Design review of a nanobody against a Gilliamella immunity protein

The target is the Immunity MXAN-0049 protein domain-containing protein from Gilliamella.

Target sequence: MNEFEYYIIDRAGDKAYPLIGPQDDSFHTMMYPRTTTRIENPEMTNFKYCEPIPRKPVISDYFSEPESIVSKKIAEVLAPLDIKGIQLIPAEIETHTGDILEDYFYIHIYNYLKAVDREKSKCEADLYDPDSLAWIDRFELDRKVLEKIPLEERLVFKLIEFTTIHLYHKSVVDAIMAVNPQGVLFTKVEDWYF

Starting nanobody, numbered sequentially rather than by an antibody scheme: EVQLVESGGRLVRTGGSLRLSCAASGFSVIHYHMGWFRQAPGKEREVVAAILAYLGKKTHASFVKGRFTISRDNAKNTVYLQMNSLKPEDTAVYYCAAKAGSHGFGPEHFDYWGQGTQVTVSS

Predicted starting complex, target first:
């Protein structure tokens, strides 16, 4: 098994998959993506479909914004893996017709790694924050950083350098994709570009 | 219907400043990754700056070198590009664009585009 094979999660590009965002009056749903540590006593998160609404919307197993929200189908794969640094927090999604999709889960990731190999990557440092990248065209993960961390502690993580990039180890990706989910895309790090 | 309407492009002198505006309708700018692109005659369209959905992380192309700043006003549903220390090589049509998802920020990944606003920087 290649301990260093990672993928970036994203929504599938088909416009039939609706976009979602936090409900207007759900303060904690808006704030959880800004929280960098484990959330104590988390509350149900509440989302809604966002305009523009697809003409024939497909019910998706995955939504990417503001962070990953997954169906029960995916959540049931993740829960028994006991992945370090994530919490599965219940979520509800209001559709454009007012129906409530239940049995969804917000994946709160609080595992952060500074793991970009800047010498082997095409990227630009942030002018004001040395830990961040202002620009990332393509990147390689820093093997020297990852080697020092047991695999079970880096199955899923956010990049400190660009926190909207969420990395999944191949073992987790294979488990998710084995249930044939709709609406999710995993791209190998070496095939991903900004 | 989704619309993006740029404004504010004009002729300015080298060293001058300019603020571009992008008024959005048909969606809320907070829910989308918003970007400014530019295209000079005979060149490919290139990303200038982007502001990411929700948390509002800002990114700027290396050639900007701190001279341009992207921002958004959620209440006005408008995105801005503040352009300072303008150089003749900044002469281009500037486009506002929107995308969903975390795919790359090349022009092929953006779903909605404005018609552009011309910026001309004279010597």
């Amino acid at each position: 098994m290649n301990e260093f094979e990672y993928y970036i999660i994203d929504r599938a590009g088909d416009k039939a998959y609706p976009l979602i965002g936090p409900q207007d009056d759900s303060f904690h749903t808006m704030m959880y993506p800004r929280t960098t540590t484990r959330i104590e006593n988390p509350e149900m998160t509440n989302f809604k479909y966002c305009e523009p609404i697809p003409r024939k919307p497909v019910i998706s197993d995955y939504f990417s914004e503001p962070e990953s929200i997954v169906s029960k189908k995916i959540a049931e794969v993740l829960a028994p893996l006991d992945i370090k640094g994530i919490q599965l927090i219940p979520a509800e999604i209001e559709t454009h017709t007012g129906d409530i999709l239940e049995d969804y889960f917000y994946i709160h990731i609080y595992n952060y790694l500074k793991a970009v190999d800047r010498e082997k990557s095409k990227c630009e440092a942030d002018l004001y924050d040395p830990d961040s990248l202002a620009w990332i065209d393509r990147f390689e993960l820093d093997r020297k950083v990852l080697e020092k961390i047991p695999l079970e502690e880096r199955l899923v993580f956010k990049l400190i350098e660009f926190t909207t990039i969420h990395l999944y180890h191949k073992s987790v990706v294979d488990a998710i994709m084995a249930v044939n989910p709709q609406g999710v895309l995993f791209t190998k790090v070496e095939d991903w570009y900004f | 219907e989704v619309q993006l309407v740029e404004s504010g492009g004009r002729l300015v002198r080298t060293g001058g400043s300019l603020r571009l505006s992008c008024a959005a309708s048909g969606f809320s700018v907070i829910h989308y990754h918003m970007g400014w692109f530019r295209q000079a005659p005979g060149k490919e369209r290139e990303v200038v700056a982007a502001i990411l959905a929700y948390l509002g992380k800002k990114t700027h192309a290396s050639f900007v070198k701190g001279r341009f700043t992207i921002s958004r006003d959620n209440a006005k549903n408008t995105v801005y590009l503040q352009m300072n220390s303008l150089k003749p090589e900044d002469t281009a049509v500037y486009y506002c664009a929107a995308k969903a998802g975390s795919h790359g920020f090349g022009p092929e990944h953006f779903d909605y585009w404005g018609q552009g606003t011309q910026v001309t920087v004279s010597s």

All structures and outcomes here are computed predictions, untested by experiment.

The first variant is F105N, in CDR3, where the phenylalanine rests against target W135 and F194 and shares a backbone hydrogen bond with F194. With F105N, the nanobody is predicted to bind about as readily as before. Asparagine keeps only the packing against F194, which suggests the ring is dispensable. The starting design remains the running best.

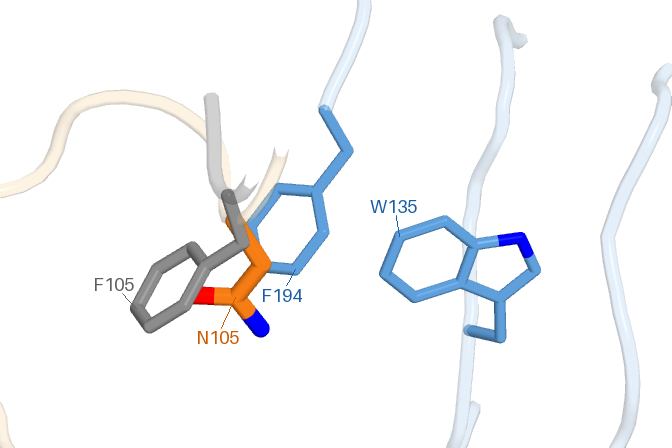
F105N beside target W135 and F194, with the old side chain gray, the new one orange and target residues blue. The close-ups each come from a single predicted structure, whose polar contacts are dashed; the description keeps to bonds found in a majority of the models.

H33R, A100W and F105M come together. Binder H33, in CDR1, hydrogen-bonds to target E65; A100, in CDR3, touches target L19; and F105 meets target W135 and F194. Against the running best, the trio is predicted to make a far poorer binder. The model cannot place it reliably. Bulk at 33 or 100 may crowd the interface, but neither substitution is isolated.

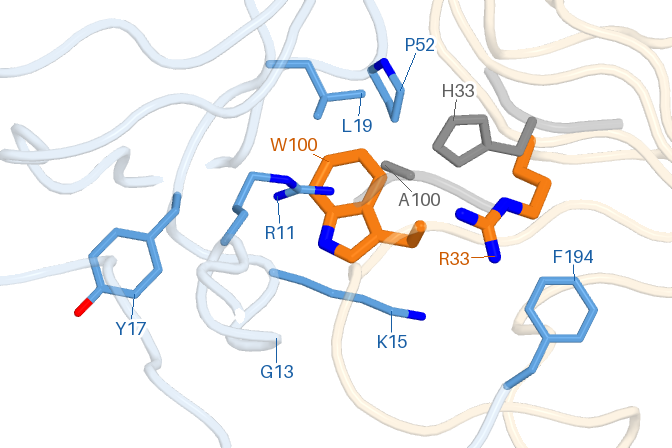
A100W and H33R, with target residues including R11, K15 and L19.

The next variant combines Y54I, S102N and H109Y. In CDR2, Y54 lies against target G21, P22, E65 and P66 and hydrogen-bonds to target I20 and R34. In CDR3, S102 grazes target D10 and H109 touches target Y193. Swapping these in is expected to weaken binding. N102 and Y109 add hydrogen bonds, but I54 reaches only E65, and binder H33 loses its bond to that residue. Losing the tyrosine's broad footprint may outweigh the gains.

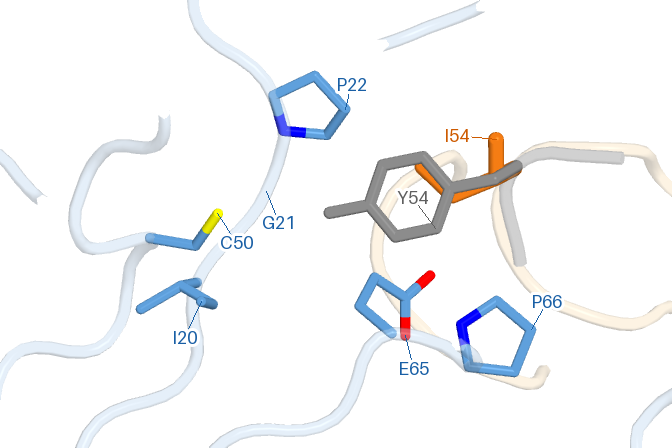
Y54I among target I20, G21, P22, E65 and P66.

H103K changes a CDR3 residue that touches target D10 and bonds to it through the binder backbone. The modelled outcome is binding on par with the running best. Lysine only brushes target D10 and W192; new packing by binder T59 and Y112 may offset the contacts lost.

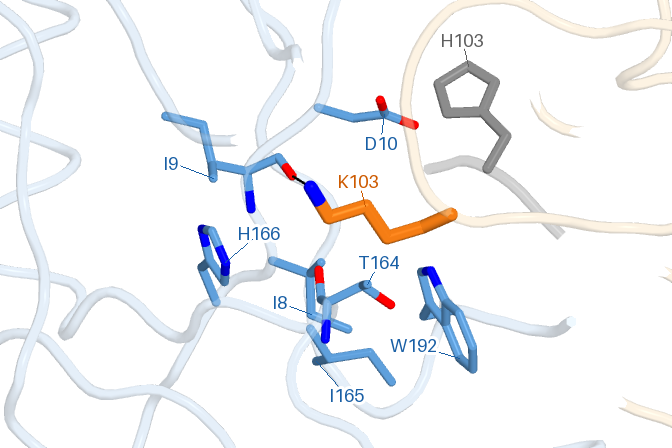
H103K near target D10, T164, I165 and W192.

G26W, Y32M and Y54R are tried together. In CDR1, G26 skims target E51 and P52, while Y32 touches target L19 and bonds to the E51 backbone; Y54 covers the patch around target P22 and P66. So altered, the nanobody is predicted to bind less readily. No dependable pose emerges, and the removal of both tyrosines is only a plausible cause.

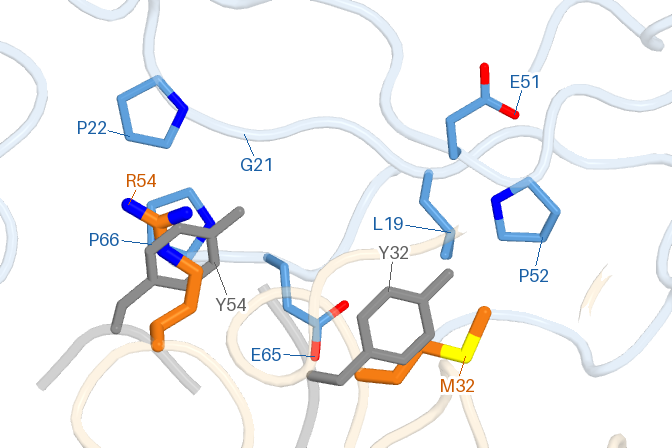
Y54R and Y32M, with target L19, P22, E51, E65 and P66.

H103D puts aspartate in place of the histidine beside target D10. Compared with the running best, it is predicted to give a poorer binder. The D10 contacts persist, while binder F105 leaves target W135. That loss also occurs with the tolerated lysine, so repulsion between neighbouring carboxylates is the likelier reason.

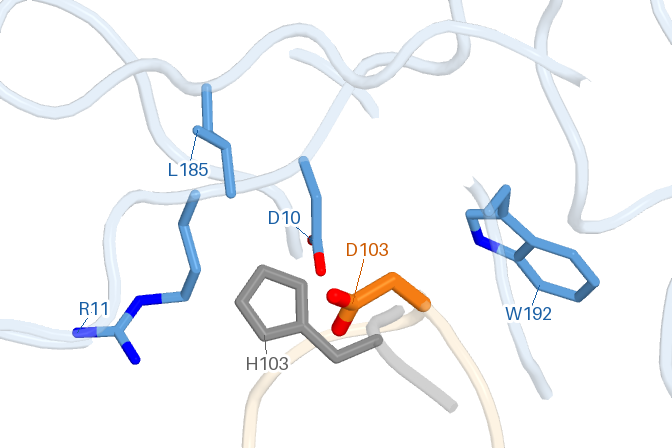
H103D near target D10, R11 and W192.

L52F enlarges a CDR2 residue that sits against target T164. Swapping in phenylalanine is expected to make a stronger binder, and this becomes the running best. The ring keeps T164 and reaches target F162 and F194, probably filling an aromatic corner more fully than leucine. Binder A53 and K57 also gain contact with target E65 and T164 respectively, although binder F105 leaves target W135.

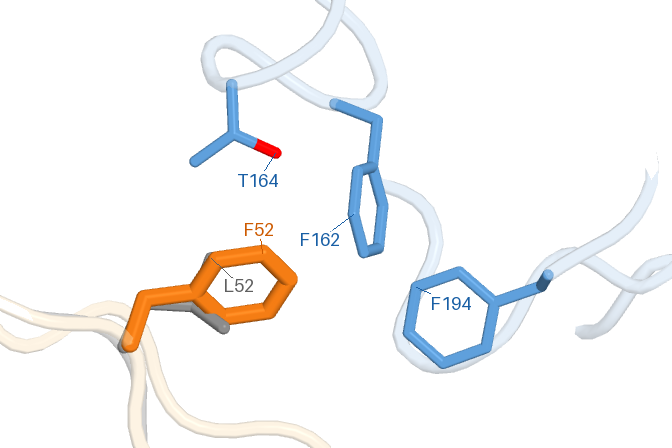
L52F with target F162, T164 and F194.

G26R adds a long, charged side chain where glycine hardly reaches target E51 and P52. The computed result is binding level with the running best. Arginine makes no more contact than glycine, suggesting a peripheral position, and is not kept.

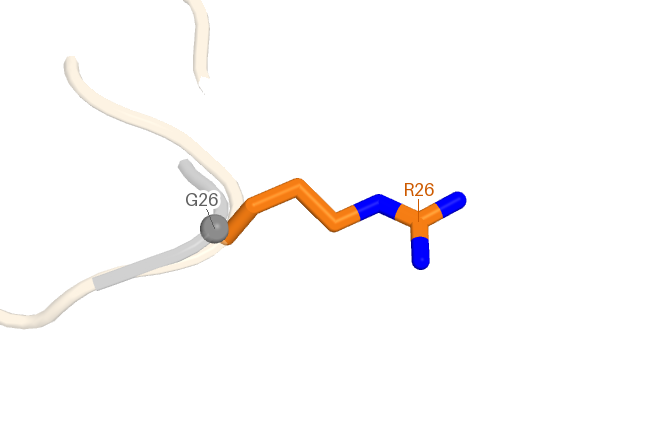
G26R, with no target residue close enough to be drawn.

F105Y adds a hydroxyl to a ring that now rests only on target F194. With it, the nanobody is predicted to bind less readily. Tyrosine still meets F194, but the contacts just gained by binder A53 and K57 disappear. Since the smaller asparagine is tolerated, the extra length may unsettle nearby packing.

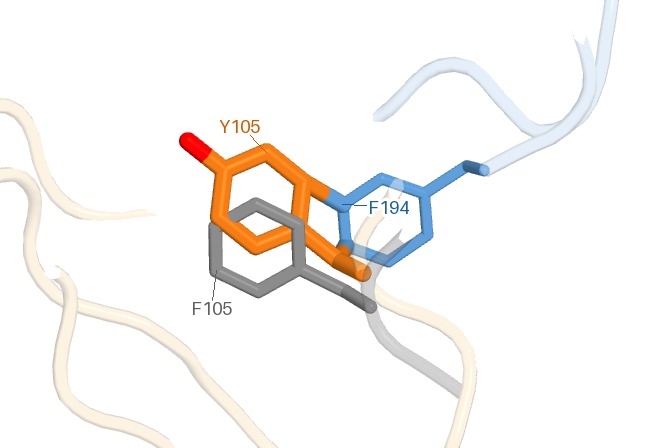
F105Y beside target F194.

L55S shortens the CDR2 leucine lying against target helix residues P33 and R34. Against the running best, it is predicted to leave a poorer binder. Serine holds no stable contact, and binder F52, A53 and Y54 all lose interactions. The leucine's hydrophobic packing probably steadies the whole loop.

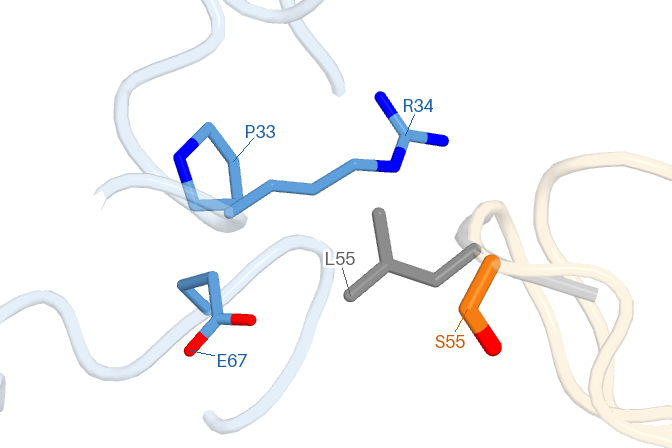
L55S near target P33, R34 and E67.

H31R replaces the CDR1 histidine that touches target C50. Swapping in arginine is expected to weaken binding. It keeps C50 and forms a salt bridge with target D24, but approaches the positive target K48, while binder F52, A53 and K57 lose contacts. Repulsion and looser CDR2 packing may cost more than the salt bridge returns.

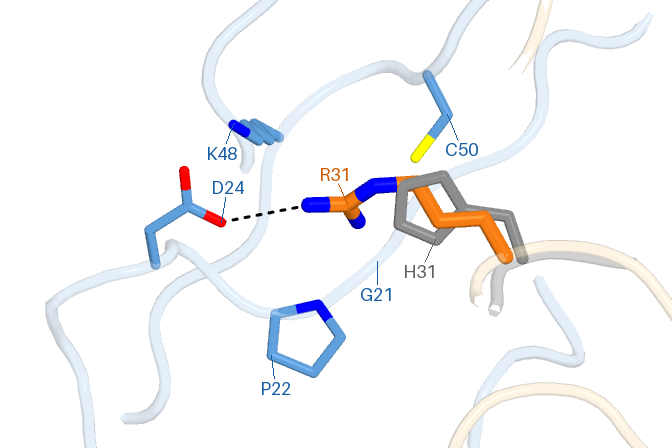
H31R with target D24, K48 and C50.

T59Y, H103N and D111R form the next variant. T59, in CDR2, bonds to the backbone of target A134 and touches target F194; H103 meets target D10 and W192; and D111, in CDR3, lies against target K15. The modelled outcome is far looser binding than the running best. There is no reliable pose to inspect, though arginine beside K15 could be repelled and tyrosine may not fit at 59.

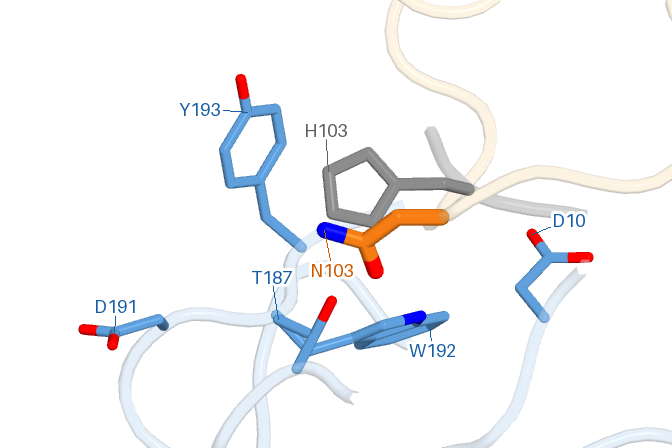
H103N near target D10, W192 and Y193.

Y32F, Y54R and D111R follow. Y32 touches target L19 and P52, Y54 meets target P22, P66 and R34, and D111 adjoins target K15. Carrying all three, the nanobody is predicted to bind far less readily. Its placement is again uncertain. Y54R and D111R each recur in unfavourable variants, which makes them suspect without isolating either.

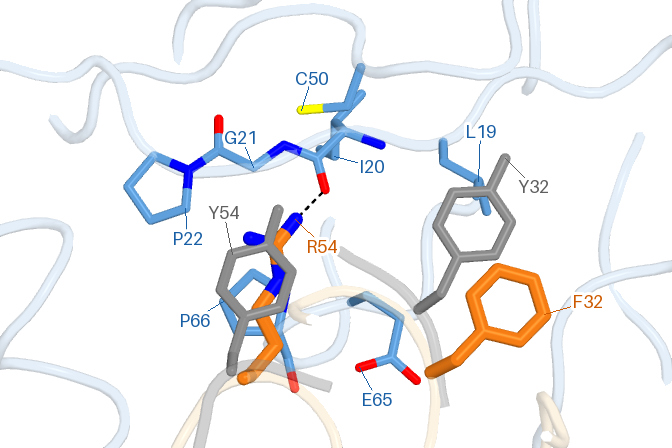
Y54R and Y32F, with target L19, P22, E65 and P66.

A100G removes the methyl group touching target L19. Against the running best, it is predicted to make a better binder, and it is carried forward with L52F. Glycine only skims target R11 and L19, binder H33 gains packing against target E65, and binder S102 loses a backbone bond to target D10. The loop may settle differently, but these contacts do not clearly explain the gain.

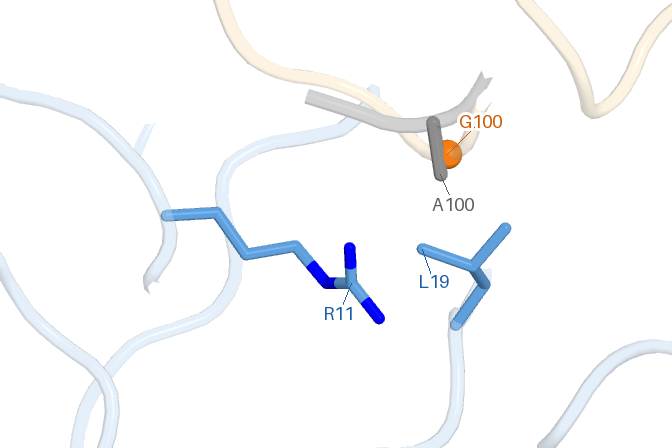
A100G beside target R11 and L19.

G101H alters the neighbouring CDR3 glycine, whose backbone bonds to target S64. Swapping in histidine is expected to leave an equally good binder, and it is not adopted. It keeps that bond and adds packing against target L19 and E65, perhaps offset by the loss of binder H33's hydrogen bond to E65.

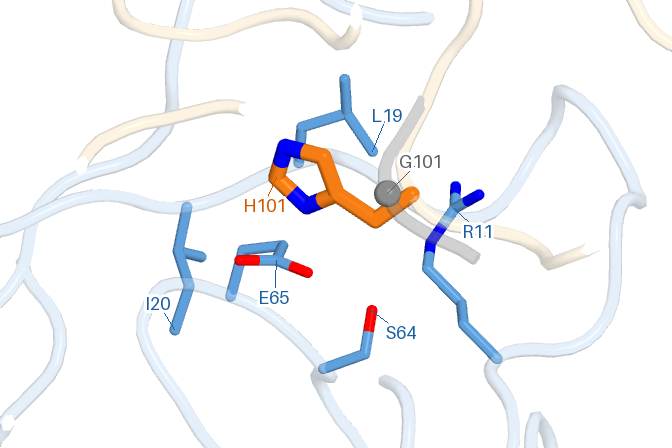
G101H with target L19, S64 and E65.

H31T, S102G and F105M come together. H31 touches target C50, S102 grazes target D10 and R11, and F105 rests on target F194. The computed outcome is a tighter binder, which becomes the running best. T31 keeps C50, G102 makes little contact, and M105 spans target W135 and F194. Binder G100 gains a backbone bond to R11 and binder H103 reaches F194, while binder Y32 loses its bond to target E51. Flexible methionine may suit the aromatic pair, but no single substitution can take the credit.

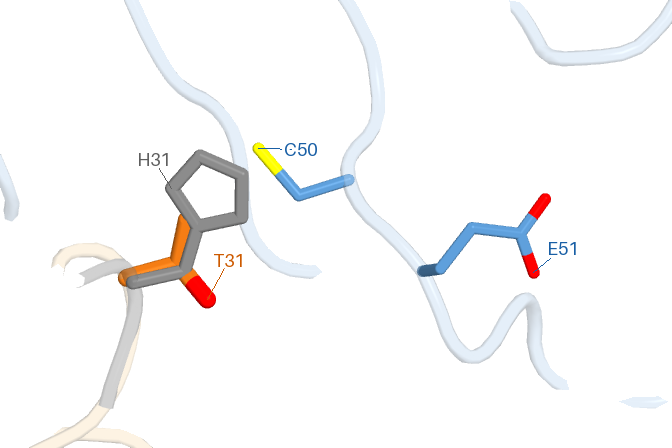
H31T beside target C50 and E51.

G101R replaces a glycine that now only brushes target S64 and E65. With arginine there, the nanobody is predicted to bind far less readily. The side chain touches target G13 and bonds to its backbone, while binder H33 and A53 lose target E65. As histidine is tolerated, arginine's length or its charge near target R11 and K15 may be responsible.

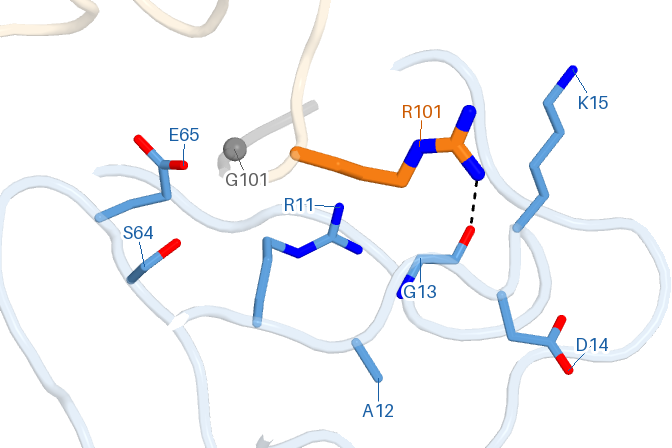
G101R among target R11, G13, K15, S64 and E65.

G100P stiffens a position whose backbone bonds to target R11. Against the running best, it is predicted to leave binding about unchanged, so glycine stays. Proline keeps the bond and lies against target R11 and L19. This suggests that neither flexibility nor small size alone explains glycine's advantage over alanine.

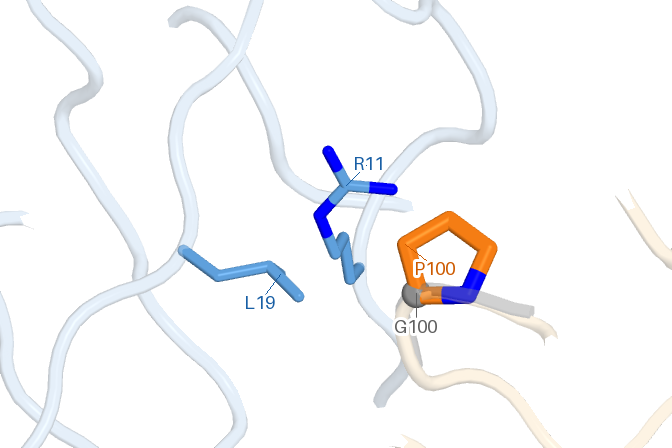
G100P beside target R11 and L19.

The overall best design carries H31T, L52F, A100G, S102G and F105M. It is predicted to bind far better than the start, with a confidently modelled interface.

Final sequence: EVQLVESGGRLVRTGGSLRLSCAASGFSVITYHMGWFRQAPGKEREVVAAIFAYLGKKTHASFVKGRFTISRDNAKNTVYLQMNSLKPEDTAVYYCAAKGGGHGMGPEHFDYWGQGTQVTVSS

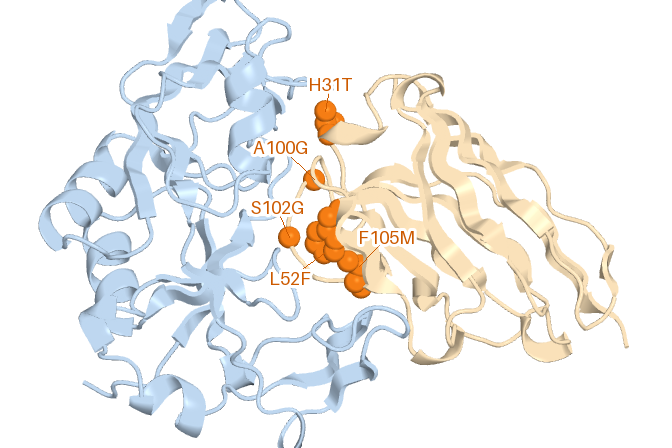
The final complex, with the target pale blue, the binder pale orange and side chains that differ from the start as orange spheres.

The predictions favor a binder anchored by aromatic and hydrophobic CDR2 side chains: F52 against target F162 and T164, and L55 against target P33 and R34. Single substitutions support both. Binder Y54, which covers target G21, P22, E65 and P66 and bonds to the target I20 backbone, also looks worth keeping, as do Y32 against target L19 and P52 and H33 against target E65, though these three are changed only in combinations.

In CDR3, the predictions favor glycine or proline at 100 and glycine or histidine at 101. Binder H103 ends up hydrogen-bonded to target D10 and T164, although lysine is tolerated there in the starting design. M105, against target W135 and F194, is favored as part of a set with T31 and G102.

The predictions argue against aspartate at binder position 103, tyrosine at 105, serine at 55 and arginine at 31 or 101, and less certainly against arginine at 33, 54 or 111. On this target, a new hydrogen bond or salt bridge does not appear to pay when existing CDR2 packing is lost with it.